# Reading an antibody interface with a bacteriocin immunity protein

A tyrosine sits in a loop near the end of our target, the bacteriocin immunity protein from Prochlorococcus, offering a binder both an aromatic ring and a hydroxyl. The rest of the site combines helical surfaces with loops bearing acidic residues and prolines. Our binder is an antibody Fv.

Target sequence: MNQTYFDELFERWQAADEVDAETLQLIKDTVRFTQETSDDSLRGHARQLLSDVYHLPSTPQEMALIGEALEGTGTAPPEIPPEDNGYGL

Starting design: VH: EVQLVESGGGLVQPGGSLRLSCATSGFTFKKFTMSWVRQPPGKALEWLGFIQDENNGGTTEYSASVKGRFSISRDNSQSILYLQMNTLRAEDSATYYCARDLRGPYAMDYWGQGTSVTVSS VL: DIVMTQSPSSLAVSAGEKVTMSCKSSQSLLNSNGFNNYLAWYQQKPGQSPKLLIYWASIRYSGVPDRFTGSGSGTDFTLTINGVQAEDLAVYYCKQSRRLFTFGGGTKLELK

Structure prediction before any mutation:
Amino acid sequence: MNQTYFDELFERWQAADEVDAETLQLIKDTVRFTQETSDDSLRGHARQLLSDVYHLPSTPQEMALIGEALEGTGTAPPEIPPEDNGYGL
Amino acid sequence: EVQLVESGGGLVQPGGSLRLSCATSGFTFKKFTMSWVRQPPGKALEWLGFIQDENNGGTTEYSASVKGRFSISRDNSQSILYLQMNTLRAEDSATYYCARDLRGPYAMDYWGQGTSVTVSS
Amino acid sequence: DIVMTQSPSSLAVSAGEKVTMSCKSSQSLLNSNGFNNYLAWYQQKPGQSPKLLIYWASIRYSGVPDRFTGSGSGTDFTLTINGVQAEDLAVYYCKQSRRLFTFGGGTKLELK
């Protein structure tokens, strides 16, 4: 798990705009990256990518699917950073 | 291929108004926050404001230097970003750029080529 | 508001030299997670629009040569060019995105 793969995740997150199968898989792939990477900086950046789930338009059912995807790897639950955006006042 | 093209610049008298357009293509416009940035000749870049993506309600924020005089809007169906400039002053003379903001870092990855605005009597 | 201060305002170096330039913020740009600094670097060549080089203080944008390195955290940031090339003639801007957006004043790089 290296910066090339992080860059691929970053690009997929830029394209994500709804809770669909691609986005749920992207969440799972990002969680796996946070668990498997040996680079502490890339891990922190990947965890920050997960905060984009706070901005997806979601029904209660979609929120449940997001929750399942976040926990789907089974080793340790990732810690998603608090809402801390660059648009803050 | 992502493209941003500004237009609508020109010469305008102090106190006048001007509307700039930024035509976009090659990406899903409504999903991105968009910014306006200006640069007076020979001077530093100055961020003017942004308008958030559809998923964040399309809300706007402005720098203190233009708040109350400038207004940002977008037409998501046509993929066009707008800057309405009112009560123009000589110090508003600059090249005006539109830019796309990345989600997450809020960095500007694609910029237009700019359109020139000159405020002079 | 967060003030961004860049230094030096200009510098001149020979091709192949290592260059460093500084960007300092009046407030920490670090995310509460302790890893993400809301700091980006842009390059503007003469007569061109700015281009993104570095985001989150240290991540090179796609297609940026690895001679460009961003470092620092909190309030103190550095852009390093290892082995300056002729095409690196530009003004370099830092920008914070922690609270709205603010550009620094720029550092002009000239080649001897």
């Amino acid at each position: 798990m290296n910066q090339t793969y992080f860059d691929e995740l970053f690009e997929r997150w830029q394209a994500a705009d709804e809770v669909d199968a691609e986005t749920l898989q992207l969440i799972k792939d990002t969680v796996r990256f946070t668990q498997e990477t040996s680079d502490d900086s890339l891990r922190g950046h990947a965890r920050q990518l997960l905060s984009d789930v706070y901005h997806l338009p979601s029904t209660p059912q979609e929120m449940a699917l997001i929750g399942e995807a976040l926990e789907g790897t089974g080793t340790a639950p990732p810690e998603i950073p608090p809402e801390d955006n660059g648009y803050g006042l | 291929e992502v493209q941003l093209v500004e237009s609508g610049g020109g010469l305008v008298q102090p106190g006048g108004s001007l509307r700039l357009s930024c035509a976009t293509s090659g990406f899903t416009f409504k999903k991105f926050t968009m910014s306006w940035v200006r640069q007076p000749p020979g001077k530093a870049l100055e961020w003017l404001g942004f308008i958030q993506d559809e998923n964040n309600g399309g809300t706007t924020e402005y720098s203190a230097s233009v708040k109350g005089r400038f207004s940002i809007s977008r037409d998501n169906s046509q993929s066009i970003l707008y800057l309405q400039m009112n009560t123009l002053r000589a110090e508003d003379s600059a090249t005006y750029y539109c830019a796309r903001d990345l989600r997450g870092p809020y960095a500007m990855d694609y910029w237009g080529q700019g359109t020139s605005v000159t405020v002079s009597s | 508001d967060i003030v961004m201060t860049q230094s030096p305002s200009s510098l001149a170096v020979s091709a192949g030299e290592k260059v460093t330039m500084s960007c300092k913020s009046s407030q920490s740009l670090l995310n509460s997670n302790g890893f993400n600094n809301y700091l980006a670097w842009y390059q503007q060549k003469p007569g061109q629009s700015p281009k993104l080089l570095i985001y989150w203080a240290s991540i090179r944008y796609s297609g940026v040569p690895d001679r460009f390195t961003g470092s620092g955290s909190g309030t103190d940031f550095t852009l390093t060019i290892n082995g300056v090339q002729a095409e690196d003639l530009a003004v370099y801007y830092c920008k914070q995105s922690r609270r709205l957006f603010t550009f620094g004043g720029g550092t002009k790089l000239e080649l001897k």

Every structure and binding outcome here is a computer prediction, and none has been measured. H: and L: mark the antibody's heavy and light chains, target residues have no prefix, and numbering runs sequentially along each chain. Each trial mutates the working design, the best so far, and is compared with it. Mutations are carried forward only where stated.

## Trial 1: H:D101E + L:F35L

H:D101 grazes the target's loop tyrosine, Y87, while L:F35 rests against D40 and G44. What happens if the acid grows longer and the ring becomes leucine?

Prediction: Predicted affinity is far lower. The antibody cannot be placed reliably, so its new contacts are unknown. A flat ring may cover a glycine better than leucine does, but either mutation could be responsible.

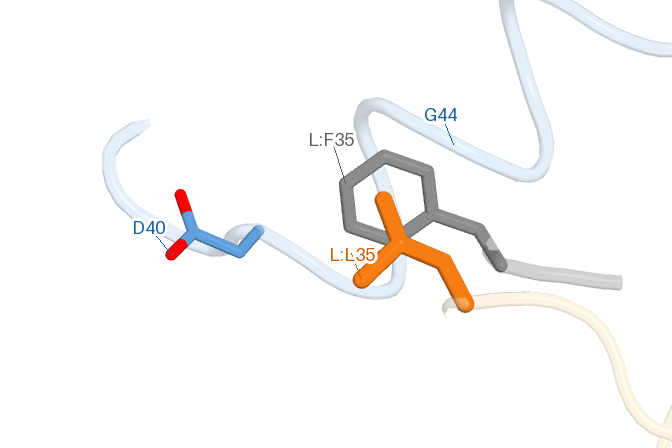
L:F35L near D40 and G44, with the old side chain gray, the new one orange and target residues blue. The close-ups each come from a single predicted structure, whose polar contacts are dashed; a bond that most other predictions lack is treated as absent in the text.

## Trial 2: L:S32R + L:F35L

L:S32 hydrogen-bonds to D84 through both backbone and hydroxyl. How does arginine fare beside that acid, with leucine again replacing the ring over D40 and G44?

Prediction: The pair is strongly disfavored by the calculation, and no dependable structure emerges. Suspicion falls on the recurring L:F35L, although arginine's bulk could also matter.

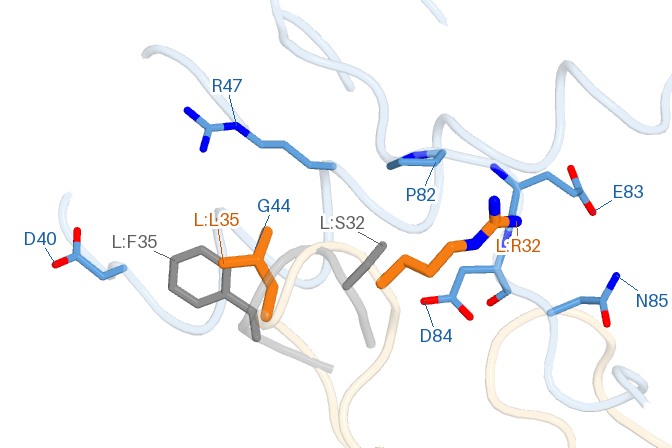
L:S32R + L:F35L overlaid on the earlier pose, near D40, G44 and D84.

## Trial 3: H:L102M + L:S58M

H:L102 lies against F10 and Q14, and L:S58 just reaches H45. Does flexible methionine suit these two helical patches?

Prediction: This is a large predicted loss, with the binding geometry unresolved. Leucine's branched shape may fit its patch better, or the longer side chain at L:58 may lack room.

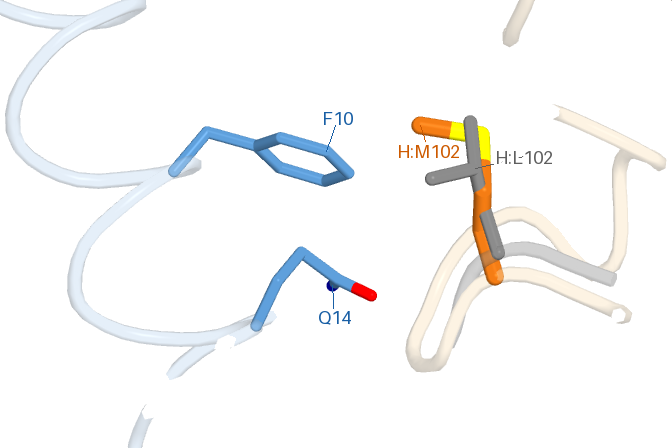
H:L102M beside target F10 and Q14.

## Trial 4: H:P105L + L:L100F

H:P105 contacts F10, while L:L100 skims the target's tail from G86 to L89. What do larger hydrophobic side chains do here?

Prediction: Predicted binding is sharply reduced, and there is no trustworthy complex to inspect. Removing proline could loosen the third heavy-chain loop, and phenylalanine could crowd the tail.

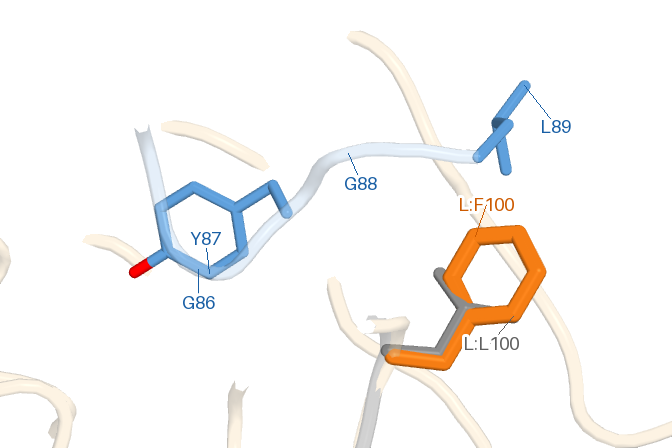
L:L100F overlaid on the earlier pose, beside G86, Y87, G88 and L89.

## Trial 5: H:Y106W + L:R98K

H:Y106 lies along N85, G86 and Y87, and L:R98 forms a salt bridge with D84. One stays aromatic and the other stays positive, so what do you expect?

Prediction: The pair is predicted to be very harmful, leaving the antibody's placement uncertain. Shape may matter as much as chemical class: tryptophan is wider than tyrosine, and lysine lacks arginine's broad hydrogen-bonding head.

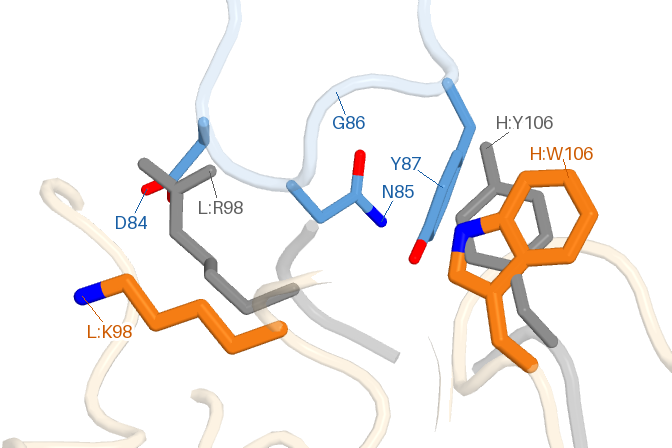
H:Y106W + L:R98K with target D84, N85, G86 and Y87.

## Trial 6: H:N55Y + L:L100I

H:N55 hydrogen-bonds to the backbone of D17 and touches P57. What if it becomes tyrosine while L:L100, at the fringe of the target's tail, shifts its branch point?

Prediction: Predicted affinity is lower, though the drop is milder than the previous ones. No reliable contacts are available to explain it. Tyrosine may be too long to reproduce asparagine's bond.

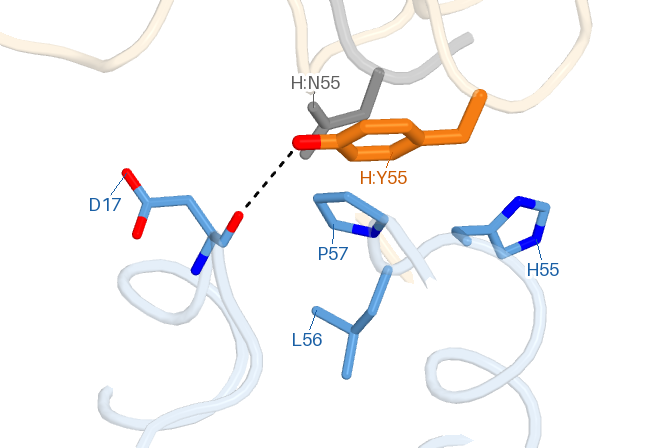
H:N55Y near target D17, H55 and P57.

## Trial 7: H:R103D + L:S58I

H:R103 hydrogen-bonds to the backbones of W13, Q14 and A16, whereas L:S58 only brushes H45. What follows from reversing the first residue's charge and making the second hydrophobic?

Prediction: A large predicted loss follows, without a settled binding mode. Carbonyls at a helix end generally welcome arginine's donors and repel aspartate, which is a plausible but unisolated cause.

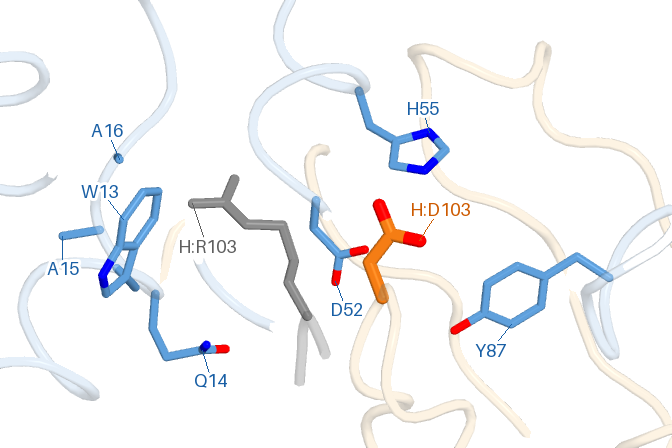
H:R103D with target W13, Q14, A16 and D52.

## Trial 8: H:N55P + L:S32M

The side chains of H:N55 and L:S32 hydrogen-bond to the D17 backbone and to D84, respectively. What if both become nonpolar?

Prediction: Predicted binding is essentially unchanged, and the working design stays. H:P55 meets target H55, while L:M32 contacts P82 and D84 and keeps its backbone bond. Elsewhere, L:W56 gains F6, and H:R103 loses its bonds to the W13 and Q14 backbones. New packing may offset the lost hydrogen bonds.

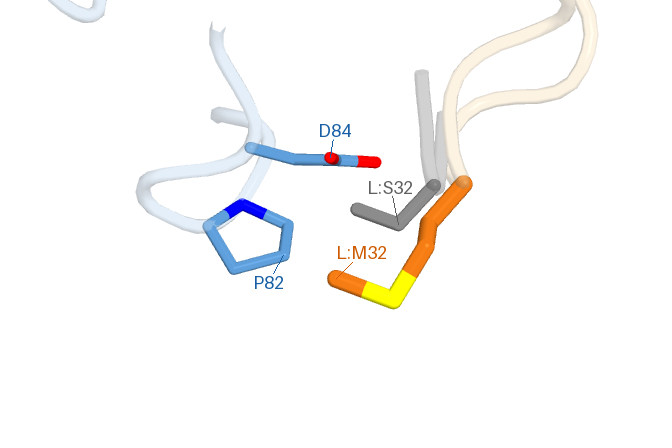
L:S32M beside target P82 and D84.

## Trial 9: H:F50Y + L:F101P

Both phenylalanines press against Y87. How does the interface respond when one gains a hydroxyl and the other becomes proline?

Prediction: The calculation strongly disfavors this variant and yields no convincing arrangement. Proline removes an aromatic neighbor of Y87 and restricts the backbone, making it the likelier cause.

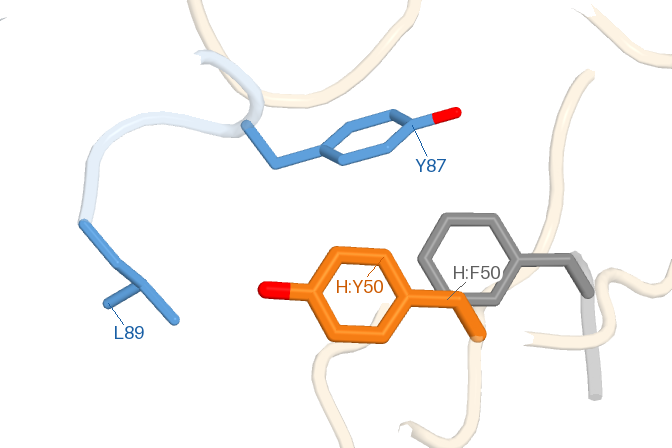
H:F50Y near target Y87 and L89.

## Trial 10: H:K31Y + L:F35T

H:K31 makes a salt bridge with D17, and L:F35 covers D40 and G44. What comes of adding a ring at the first position and removing one at the second?

Prediction: Predicted affinity is much lower, and the new contacts cannot be read with confidence. The missing charge, threonine's smaller surface, or both may be responsible.

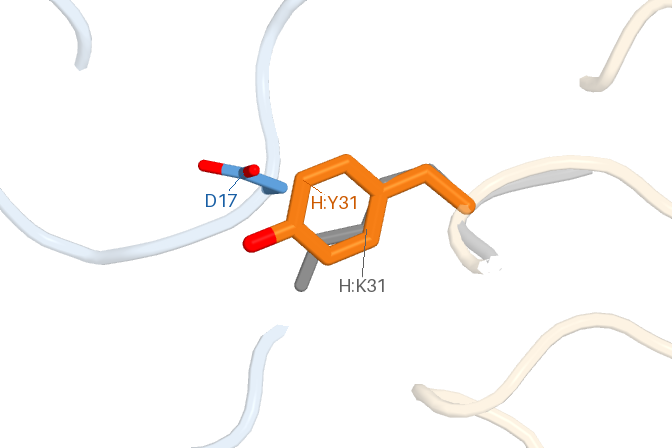
H:K31Y overlaid on the earlier pose, beside D17.

## Trial 11: L:L100E + L:F101I

L:L100 lightly touches the tail, and its neighbor L:F101 leans on Y87. How do an acid and a branched aliphatic residue serve in their place?

Prediction: They bring a large predicted loss and an ill-defined complex. Together with trial 9, this suggests that the L:F101 ring matters, though glutamate may also sit poorly near an acidic target.

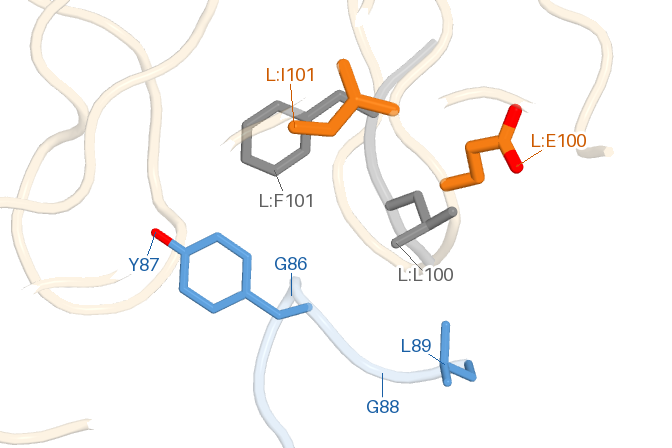
L:L100E + L:F101I overlaid on the earlier pose, along G86 to L89.

## Trial 12: L:N31S + L:F35L

L:N31 hydrogen-bonds to Q48, a helical turn from where L:F35 meets G44. What happens when both side chains shrink?

Prediction: Predicted binding is greatly reduced, with no secure placement. Serine may fall short of Q48. Every replacement of L:F35 has accompanied a large predicted loss, which implicates the ring without testing it alone.

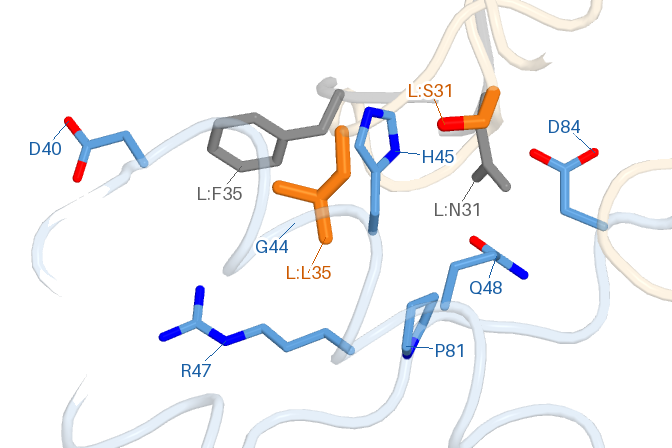
L:N31S + L:F35L overlaid on the earlier pose, near D40, G44 and Q48.

## Trial 13: H:D101E + L:N36T

H:D101 scarcely reaches Y87. L:N36 hydrogen-bonds to H45 and lies against both H45 and Q48. What do a longer acid and a branched hydroxyl side chain bring?

Prediction: They bring a predicted gain, and both enter the working design. H:E101 now contacts and hydrogen-bonds to Y87, while L:T36 bonds to Q48 instead of H45. Glutamate's reach and threonine's new partner may outweigh the contacts lost between H:F32 and Q14, H:T33 and Y87, and the L:S32 hydroxyl and D84. The result also points toward L:F35L as the problem in trial 1.

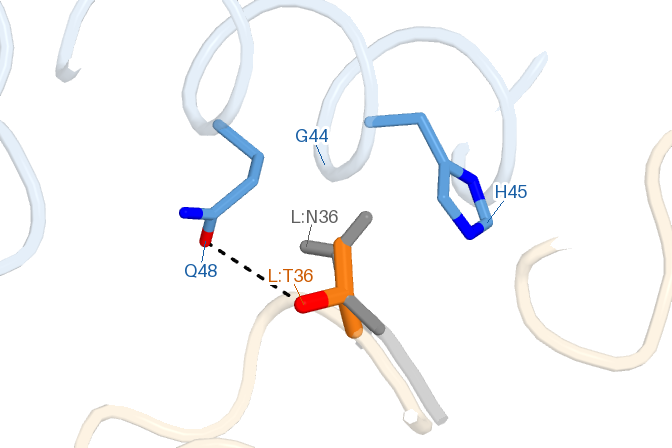
L:N36T with target G44, H45 and Q48.

## Trial 14: L:N33S + L:Y55W

In the working design, L:N33 touches P81 and the framework residue L:Y55 touches F10. What if the first shrinks and the second grows?

Prediction: The combination is predicted to be very harmful. Yet L:S33 retains P81, L:W55 reaches F6 as well as F10, and L:S32 regains its bond to D84. These contacts do not explain the result.

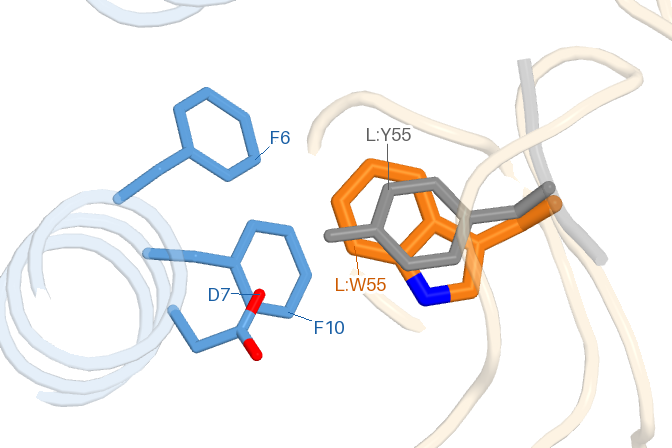
L:Y55W near target F6, D7 and F10.

## Trial 15: H:F50Y + L:L100D

H:F50 and L:L100 now both contact Y87, and L:L100 shares a backbone hydrogen bond with G86. How does a more polar surround suit the tail?

Prediction: The pair is predicted to be harmless but offers no clear gain, so it is not kept. H:Y50 still meets Y87, L:D100 has no persistent target contact, and H:E61 loses L89. This tolerance suggests that L:L100 is dispensable and that L:F101P drove trial 9, although the background has changed.

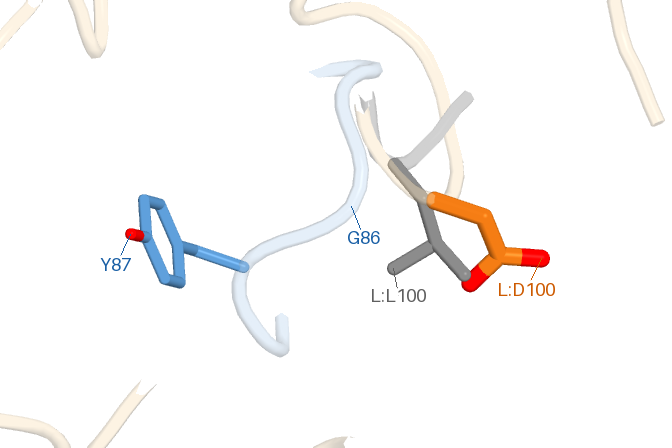
L:L100D beside target G86 and Y87.

## Trial 16: H:F50P + L:R99S

H:F50 flanks Y87, while L:R99 makes only glancing contact with G86 and G88. What happens when both become much smaller?

Prediction: Predicted affinity is higher, and both mutations join the working design. H:P50 maintains contact with Y87, H:W47 now reaches that residue too, and L:S99 forms a backbone-to-backbone bond with G86. Smaller side chains may let the tail settle closer, but neither mutation can take the credit alone.

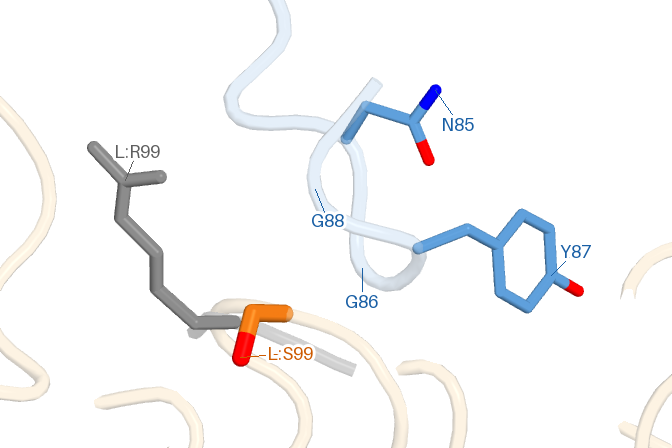
L:R99S alongside target N85, G86, Y87 and G88.

## Trial 17: L:N33L + L:I59L

L:N33 currently hydrogen-bonds to Q48 and touches P81, and L:I59 sits against H45. What does leucine do at both positions?

Prediction: Predicted binding is improved, and both are kept. L:L33 lies against E79 and P81, and L:L59 spans F6 and H45. L:F35 also gains R47, and L:Y38 bonds to Q48. Asparagine's bond is gone, as are those from L:N31 to D84, L:R60 to Q3 and L:S99 to G86. Broader nonpolar packing plausibly more than compensates.

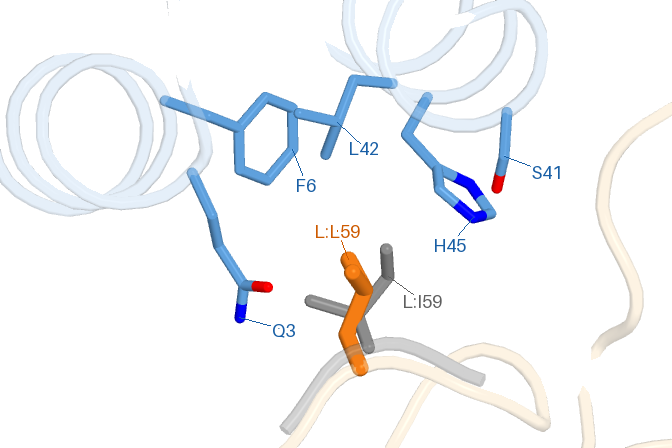
L:I59L near target Q3, F6, L42 and H45.

## The resulting design

The best design carries H:F50P + H:D101E + L:N33L + L:N36T + L:I59L + L:R99S. Its predicted binding is far better than that of the start, and its modelled interface is moderately confident.

Final sequence: VH: EVQLVESGGGLVQPGGSLRLSCATSGFTFKKFTMSWVRQPPGKALEWLGPIQDENNGGTTEYSASVKGRFSISRDNSQSILYLQMNTLRAEDSATYYCARELRGPYAMDYWGQGTSVTVSS VL: DIVMTQSPSSLAVSAGEKVTMSCKSSQSLLNSLGFTNYLAWYQQKPGQSPKLLIYWASLRYSGVPDRFTGSGSGTDFTLTINGVQAEDLAVYYCKQSRSLFTFGGGTKLELK

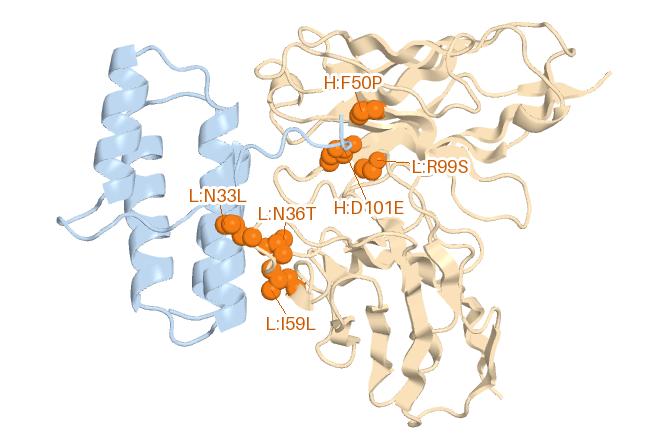
The whole final complex, with the target pale blue, the binder pale orange and the mutated side chains as orange spheres.

## What does this target want from a binder?

Because mutations come in pairs, preferences at single positions remain inferences. Around Y87, the predictions favor a hydrogen-bond acceptor with enough reach, H:E101, amid the aromatic residues H:W47, H:Y106 and L:F101. Compact side chains at H:50 and L:99 are favored together.

Along F10 to D17, the predictions favor keeping nonpolar H:L102 and H:P105, along with the ring of L:Y55. Positive charges complete this patch: H:K31 pairs with D17, and H:R103 engages both the helix-end backbone and D52.

Around G44, H45 and Q48, the favored design places the rings of L:F35 and L:W56 alongside polar L:N31, L:T36 and L:Y38. Leucines at L:33 and L:59 cover P81 and F6.

The calculations advise against pairs that remove the ring at L:35 or L:101 or the positive charge at H:31 or H:103. They also disfavor the pairs that enlarge H:Y106 or L:Y55 to tryptophan or replace H:L102 or H:P105, so even a conservative-looking mutation deserves caution at these positions.